Nanobody recognition of a helix-hairpin-helix protein

The target is a helix-hairpin-helix DNA-binding motif class 1 domain-containing protein from Gammaproteobacteria. The site considered here spans two helical stretches and an adjoining loop.

Target sequence: MKQLLTCLMFALSLVLAPTAWSADDSATPEAAQAQTIQVNINTADAKTLAEKLEGVGPSKAAAIIEYRDDHGAFRAPDDLIKVKGIGSATLKKNRDRIKV

The binder is a 125-residue nanobody with this starting sequence: EVQLVESGGGLVQPGGSLRLSCAASGFEFRFYYMSWVRQAPGKGLEWIGRINLLGNTYYNPSLKSLVTISRDNSKNTLYLQMNSLRAEDTATYYCARGKGGGGAPGLGLSGLDYWGQGTTVTVSS

Folding the sequences together gives this model.
Amino acid sequence: MKQLLTCLMFALSLVLAPTAWSADDSATPEAAQAQTIQVNINTADAKTLAEKLEGVGPSKAAAIIEYRDDHGAFRAPDDLIKVKGIGSATLKKNRDRIKV
Amino acid sequence: EVQLVESGGGLVQPGGSLRLSCAASGFEFRFYYMSWVRQAPGKGLEWIGRINLLGNTYYNPSLKSLVTISRDNSKNTLYLQMNSLRAEDTATYYCARGKGGGGAPGLGLSGLDYWGQGTTVTVSS
Repeated sequence: MKQLLTCLMFALSLVLAPTAWSADDSATPEAAQAQTIQVNINTADAKTLAEKLEGVGPSKAAAIIEYRDDHGAFRAPDDLIKVKGIGSATLKKNRDRIKV
Repeated sequence: EVQLVESGGGLVQPGGSLRLSCAASGFEFRFYYMSWVRQAPGKGLEWIGRINLLGNTYYNPSLKSLVTISRDNSKNTLYLQMNSLRAEDTATYYCARGKGGGGAPGLGLSGLDYWGQGTTVTVSS
């Protein structure tokens, strides 16, 4: 029956429908965005923190590392303000660049 | 290429003092935890202590009264000051780098990714 084949094709397209914005999965935009604008403050090393975060030099990068070593992983990007020497201005500058 | 070169070892009398140096190259020294480790003849490795990026130190409790770790990031150099030396402090002393990016290397030997060749300290009368 031709309806069985149509059901398989329809079910396959339904699986693909959540990815109808297929350019987002096949291209490198997510990887490039993660490389250029997203810094994981729980895994980045001090060099990456100092180079990628605006207003964060070597001393503040070291303070971020020491905070997460002492207190465990950050639970949210906004918790970066708990680090000595990082205020709301620095957090705001980098809010779109950081993740946990 | 990462290089760590220890120096300053030698013969010292009991009760004496000695300062060891570790010259670092091939990486951005100021961004790394650094550790000192020693090995007495015929014995296993004994962790001495670490120093973080800000110069804060943490020591093996059994050695805390004998040692001071410091660093000079402008010279890419790690130091170990030892005082009141005893015959049991005879060992090869190693400088070691902590892995970056993941957190403190912890107490002891884990998380050390590059080691120097060592410098030998002999405490004998």

Residues are numbered sequentially along each chain, without an antibody numbering scheme. All structures and binding changes are computed, and none is measured in the laboratory. Each mutant is made from and compared with the reference, the best design up to that point.

The first substitution is G101Y, in CDR3. The starting design has no reliable pose, so the glycine has no assignable contacts. Predicted binding deteriorates, and G101 stays. The mutant cannot be placed reliably either, which leaves the loss unexplained.

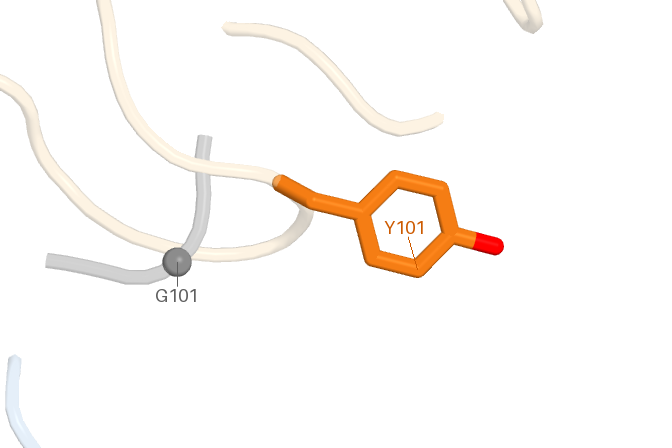
G101Y, with the old residue gray and the new orange; target residues, blue in close-ups, are too distant to appear. Here and below, any dashes link polar atoms that lie close in one sampled model; the text follows the consensus of the predictions, so the two can differ.

R30V in CDR1 and G103H in CDR3 also replace residues with no assignable partners. Taken together, they appear to disfavor modelled binding and are dropped. Again, no dependable pose suggests a cause.

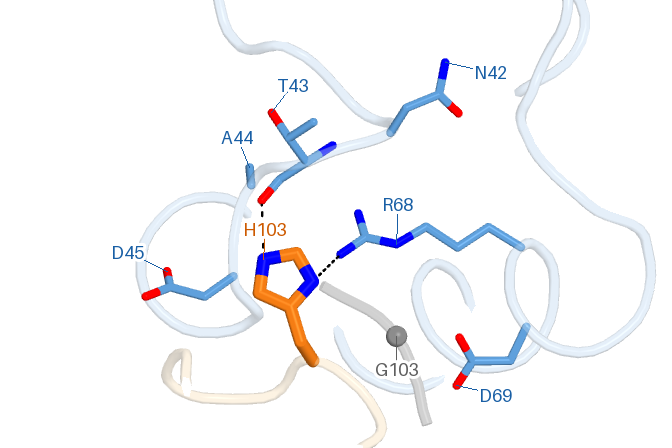
G103H beside target N42, T43, A44, D45, R68 and D69.

Y33F removes the hydroxyl from a CDR1 tyrosine whose contacts are likewise unknown. It is predicted to help binding and enters the reference. A defined pose emerges, with F33 against target A62, I65 and E66. A plain aromatic ring probably suits this partly nonpolar patch because it has no hydroxyl to strip of water.

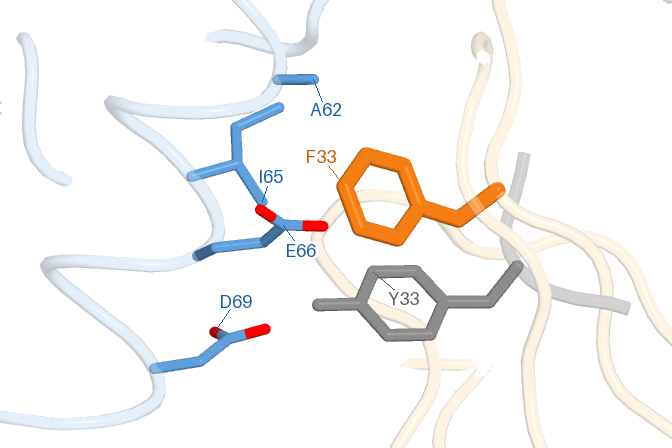
Y33F beside target A62, I65, E66 and D69.

G101T replaces a glycine that now grazes target I65. The prediction classes this mutant as strongly affinity-reducing, and it is set aside. The pose becomes uncertain, perhaps because this version of CDR3 cannot accommodate a branched side chain here.

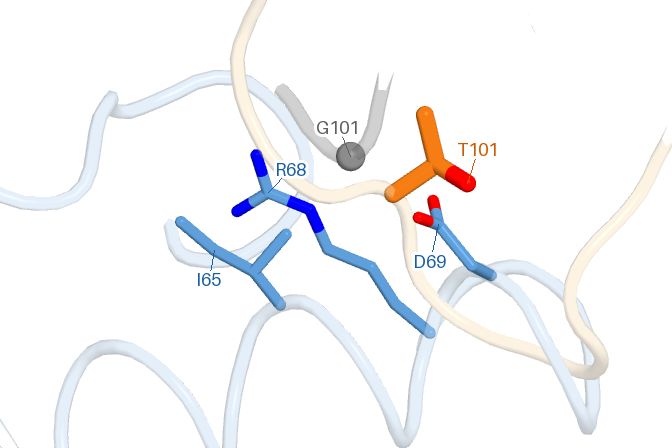
G101T, overlaid on the reference pose, with target I65, R68 and D69.

N52S and N56K in CDR2 come with P105A in CDR3. Of the old residues, only N52 has a steady contact, a hydrogen bond to target E66. The mutant is expected to bind more avidly than the reference and replaces it. S52 keeps the hydrogen bond, and K56 forms a salt bridge with target D70. The pose shifts: binder R30 reaches target P58 and binder F31 meets target A46 and P58, while binder E28 and F33 release target K47 and E66, respectively. The new charge pair plausibly contributes, although its effect is not isolated.

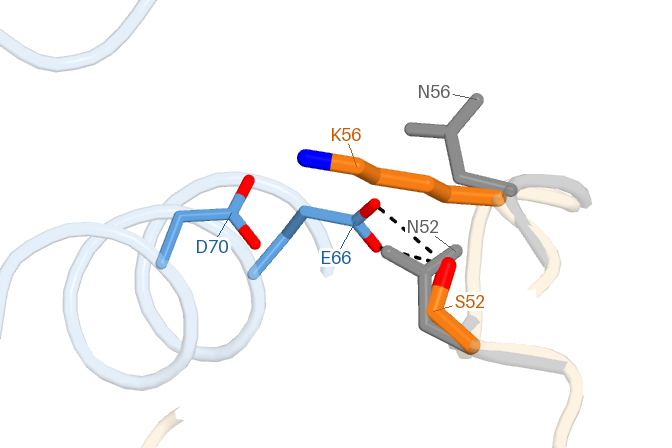
N52S and N56K beside target E66 and D70.

The next mutant combines R30F, Y58I, G101T and L109I. Beforehand, R30 rests on target P58, Y58 hydrogen-bonds to target D70, G101 makes a backbone hydrogen bond to target D69, and L109 has no steady partner. Predicted binding improves, and all four are kept. F30 covers target P58 and A62, while T101 lies against target D45 and makes a backbone hydrogen bond to target R68. Neither isoleucine makes lasting contact.

Elsewhere, binder E28 regains its salt bridge with target K47, binder F31 reaches target A50, and binder G100 bonds backbone to backbone with target A46. Binder L53 leaves target I65, and binder G103 loses its bond to the backbone of target D69. Broader nonpolar coverage and a reseated CDR3 may explain the gain. G101T, damaging alone earlier, is evidently tolerated or outweighed in these surroundings.

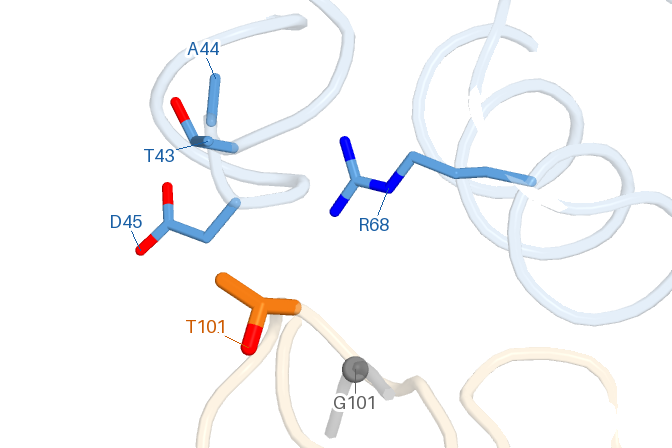
G101T beside target T43, A44, D45 and R68.

F31Y, R50Y, L54D and T101S span all three binding loops. F31 sits among target A46, K47, A50 and P58, R50 forms a salt bridge with target D69, L54 lies on target A62 and E66, and T101 meets target D45 and R68. Together, the substitutions appear to disfavor modelled binding strongly, and none is kept. No reliable pose remains. Removing a cation and adding an anion near an acidic helix is one possible cause.

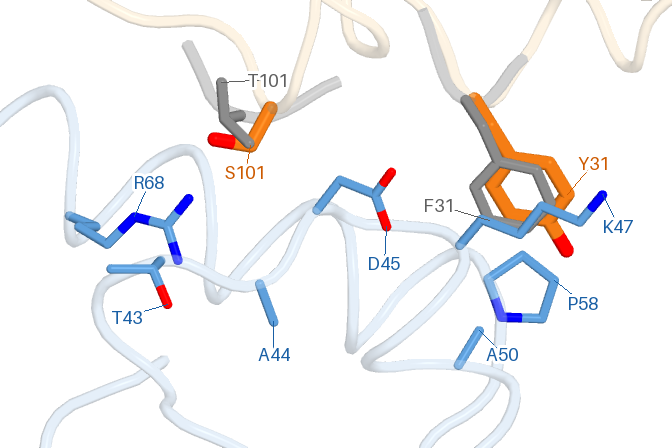
F31Y and T101S, overlaid on the reference pose, with target residues including D45, K47, A50, P58 and R68.

K99P replaces a CDR3 lysine that has no steady contact with the target. It helps predicted binding and is carried forward. The proline has no partner either, so contacts do not explain the gain. Its ring may restrain the loop in a useful shape.

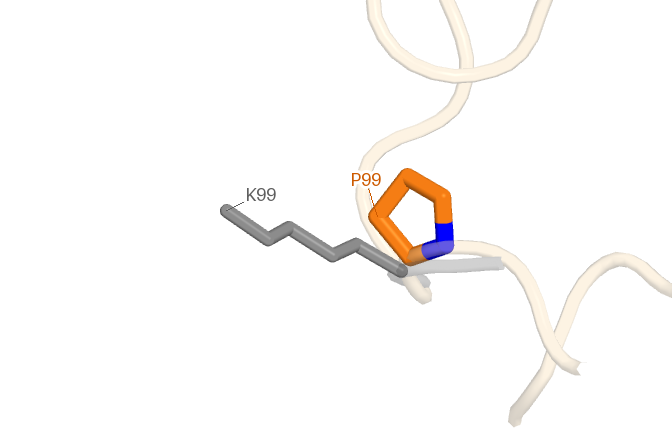
K99P, with no target residue near enough to draw.

S52H enlarges a serine that by now only brushes target E66. The mutant is classed as affinity-reducing in the prediction, so S52 stays. H52 nevertheless presses against target A62 and E66 and hydrogen-bonds to their backbone, and binder E28 is no longer near the like charge of target E51. The cost of fitting and desolvating the ring may exceed the value of these changes.

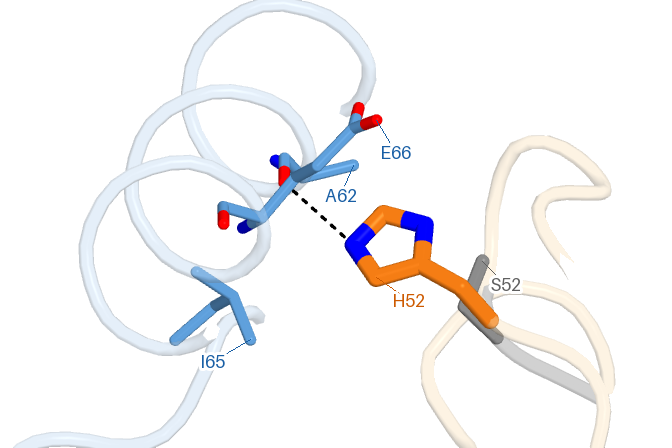
S52H beside target A62, I65 and E66.

F30L, L53I, T101S and G102A are chemically modest substitutions. F30 touches target P58 and A62, L53 shares target A62, T101 meets target D45 and R68, and G102 skims target D69. The mutant is expected to bind far less avidly than the reference and is discarded. Its pose is uncertain and no single cause can be assigned, but shape may matter here as much as chemical class.

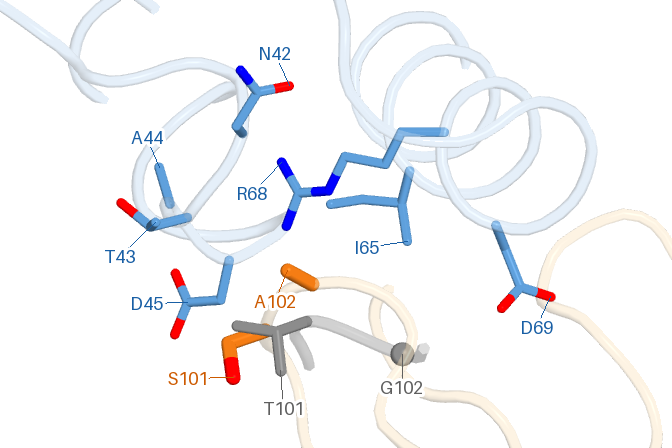
T101S and G102A beside target residues including D45, I65, R68 and D69.

F33N exchanges the ring resting on target I65 for a small amide. Predicted binding deteriorates sharply, and F33 is retained. N33 has no steady contact, and the salt bridge from binder R50 to target D69 also disappears. The ring therefore seems both to cover a nonpolar surface and to support the nearby charge pair.

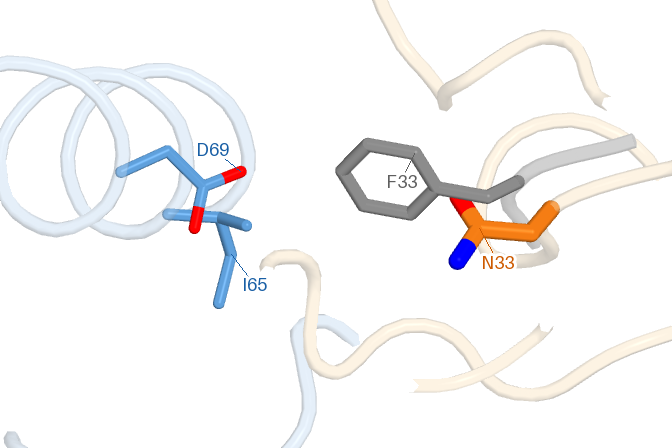
F33N beside target I65 and D69.

F33R and R50E alter that same ring on target I65 and the arginine paired with target D69. Jointly, they appear to disfavor computed binding heavily and are dropped. The binder can no longer be placed with confidence. A charge against isoleucine and an acid facing aspartate are both plausible liabilities.

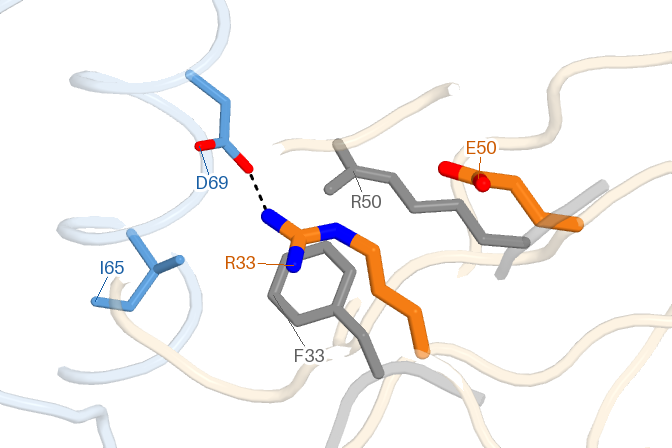
F33R and R50E beside target I65 and D69.

T101I makes the residue contacting target D45 and R68 larger and nonpolar. It hurts predicted binding, so T101 remains. I101 preserves both contacts, but the backbone hydrogen bond between binder G100 and target A46 is lost. The added bulk probably displaces the adjacent main chain.

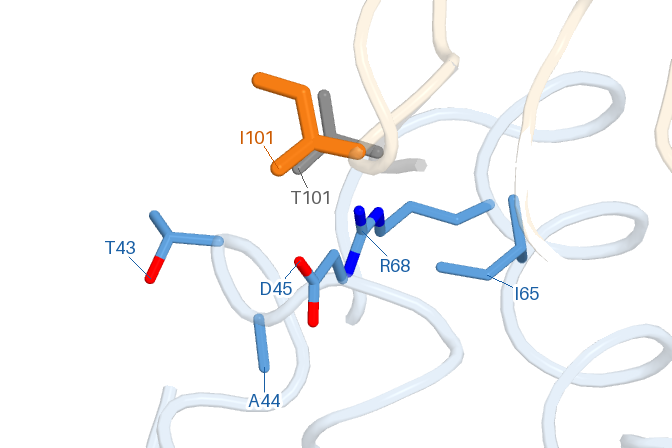
T101I beside target T43, A44, D45, I65 and R68.

A104P and G106S change CDR3 residues that lack steady target contacts. The prediction classes the pair as affinity-enhancing, and both join the reference. P104 remains without a partner and S106 only grazes target D69, so contacts explain little. Both substitutions restrict backbone freedom, which could lower the cost of ordering the loop.

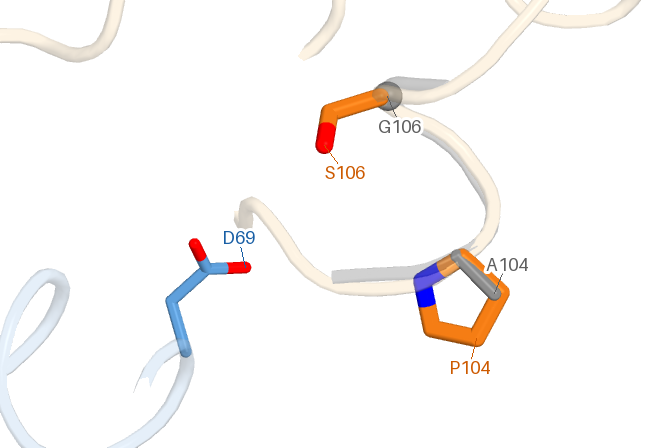
A104P and G106S shown with target D69.

R50P and G100H replace the arginine paired with target D69 and the glycine bonded to the backbone of target A46. The mutant is expected to bind much less avidly than the reference and is not kept. P50 has no steady contact, H100 lies against target D45 and hydrogen-bonds to it, and binder L54 reaches target A63. These additions apparently cannot repay the lost interactions, and proline may also distort its strand.

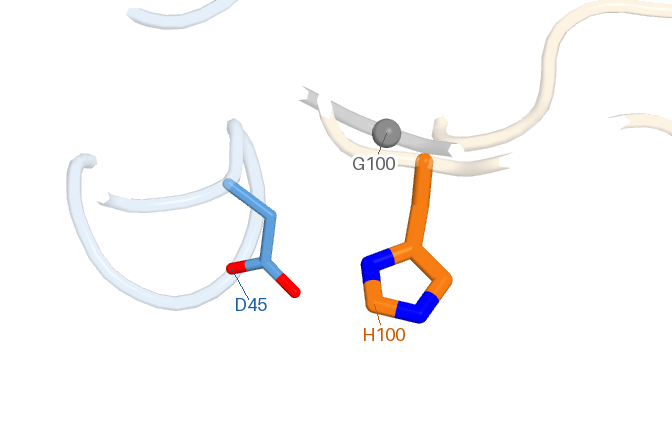
G100H beside target D45.

F31I and L53R replace the ring among target A46, K47, A50 and P58 and the leucine on target A62. Predicted binding deteriorates greatly, leaving the reference unchanged. No dependable pose survives. Loss of the flat ring, a bulky charge near alanine, or both could be responsible.

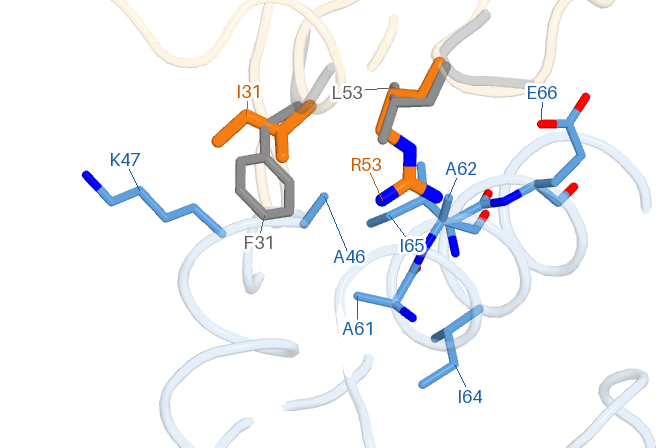
F31I and L53R, overlaid on the reference pose, with target residues including A46, K47, A62, I65 and E66.

F30N and K56E change the ring on target P58 and A62 and the lysine paired with target D70. Taken together, they appear to disfavor modelled binding strongly and are discarded. N30 merely brushes target P58, while E56 sits near the like charges of target E66 and D70. Lost packing and repulsion probably both contribute.

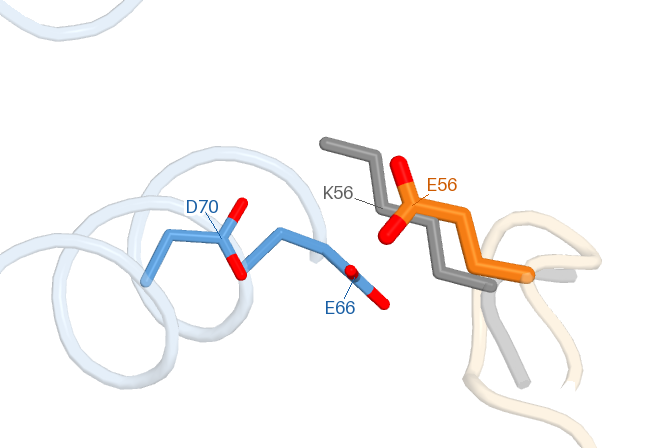
K56E beside target E66 and D70.

F31E and G103K put charges in place of the ring among target A46, K47, A50 and P58 and a glycine now making a backbone hydrogen bond to target D69. They hurt predicted binding severely, and neither is kept. E31 scarcely reaches target K47, and K103 has no steady partner. Binder L53 gains target I65, but binder E28 and G100 lose their bonds to target K47 and A46, respectively. A nearby lysine seems insufficient to make this largely nonpolar patch suit glutamate.

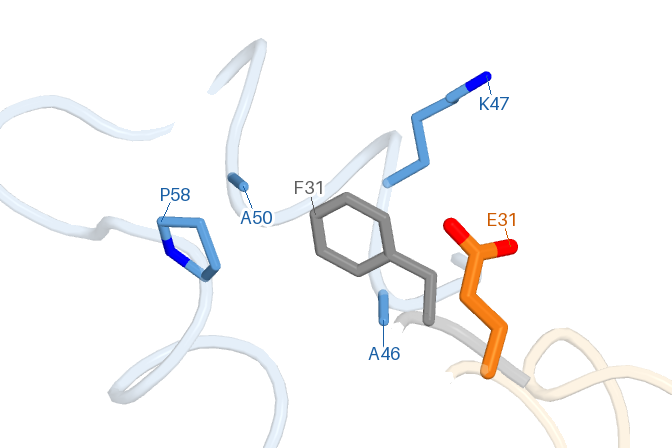
F31E beside target A46, K47, A50 and P58.

F31Q changes only that ring, which again starts among target A46, K47, A50 and P58. The mutant is predicted to be affinity-reducing, and F31 stays. Q31 holds only target A46 and K47. Binder L53 gains target I65, but binder E28 loses its salt bridge and binder F30 leaves target A62. Phenylalanine probably bridges the two helical stretches and helps seat the rest of CDR1.

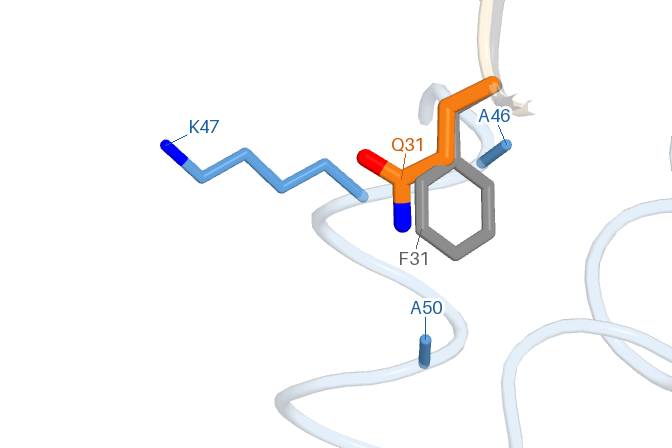
F31Q beside target A46, K47 and A50.

The best design is the reference established by A104P and G106S, which also carries R30F, Y33F, N52S, N56K, Y58I, K99P, G101T, P105A and L109I. It has a confidently modelled interface and is predicted to bind far better than the starting design.

Final sequence: EVQLVESGGGLVQPGGSLRLSCAASGFEFFFYFMSWVRQAPGKGLEWIGRISLLGKTIYNPSLKSLVTISRDNSKNTLYLQMNSLRAEDTATYYCARGPGTGGPASLGISGLDYWGQGTTVTVSS

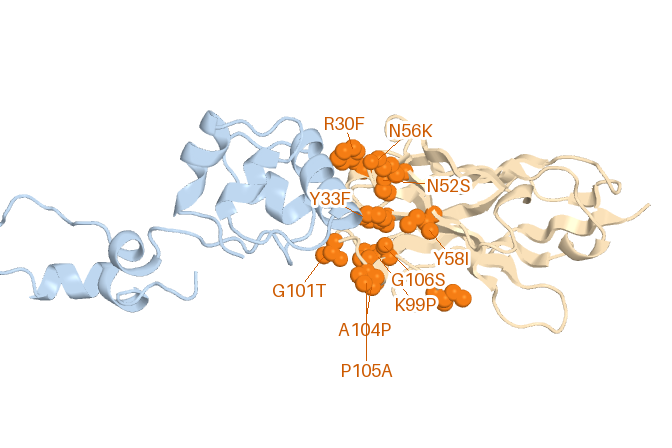
The final complex, with the target pale blue, the binder pale orange and side chains that differ from the start as orange spheres.

The predictions favor a binder that covers this target's nonpolar surface with phenylalanines: F30 on target P58 and A62, F31 among target A46, K47, A50 and P58, and F33 on target I65 and D69. Single substitutions support F31 and F33 most directly. Binder L53 and L54 extend the cover around target A62. Complementary charges border it, with binder R50 and K56 facing target D69 and D70, and binder E28 facing target K47. At binder position 52, a small serine suits target E66 better than histidine does.

In CDR3, the favored arrangement uses backbone hydrogen bonds from G100, T101 and G103 to target A46, R68 and D69, respectively, with prolines at the noncontacting positions 99 and 104. The value of threonine at 101 appears to depend on its surroundings. The predictions argue against polar replacements for the CDR1 rings and extra bulk at 52 or 101. On the weaker evidence of combined substitutions, they also disfavor acidic CDR2 residues facing the acidic helix, loss of R50, and large side chains in place of binder G100 or G103.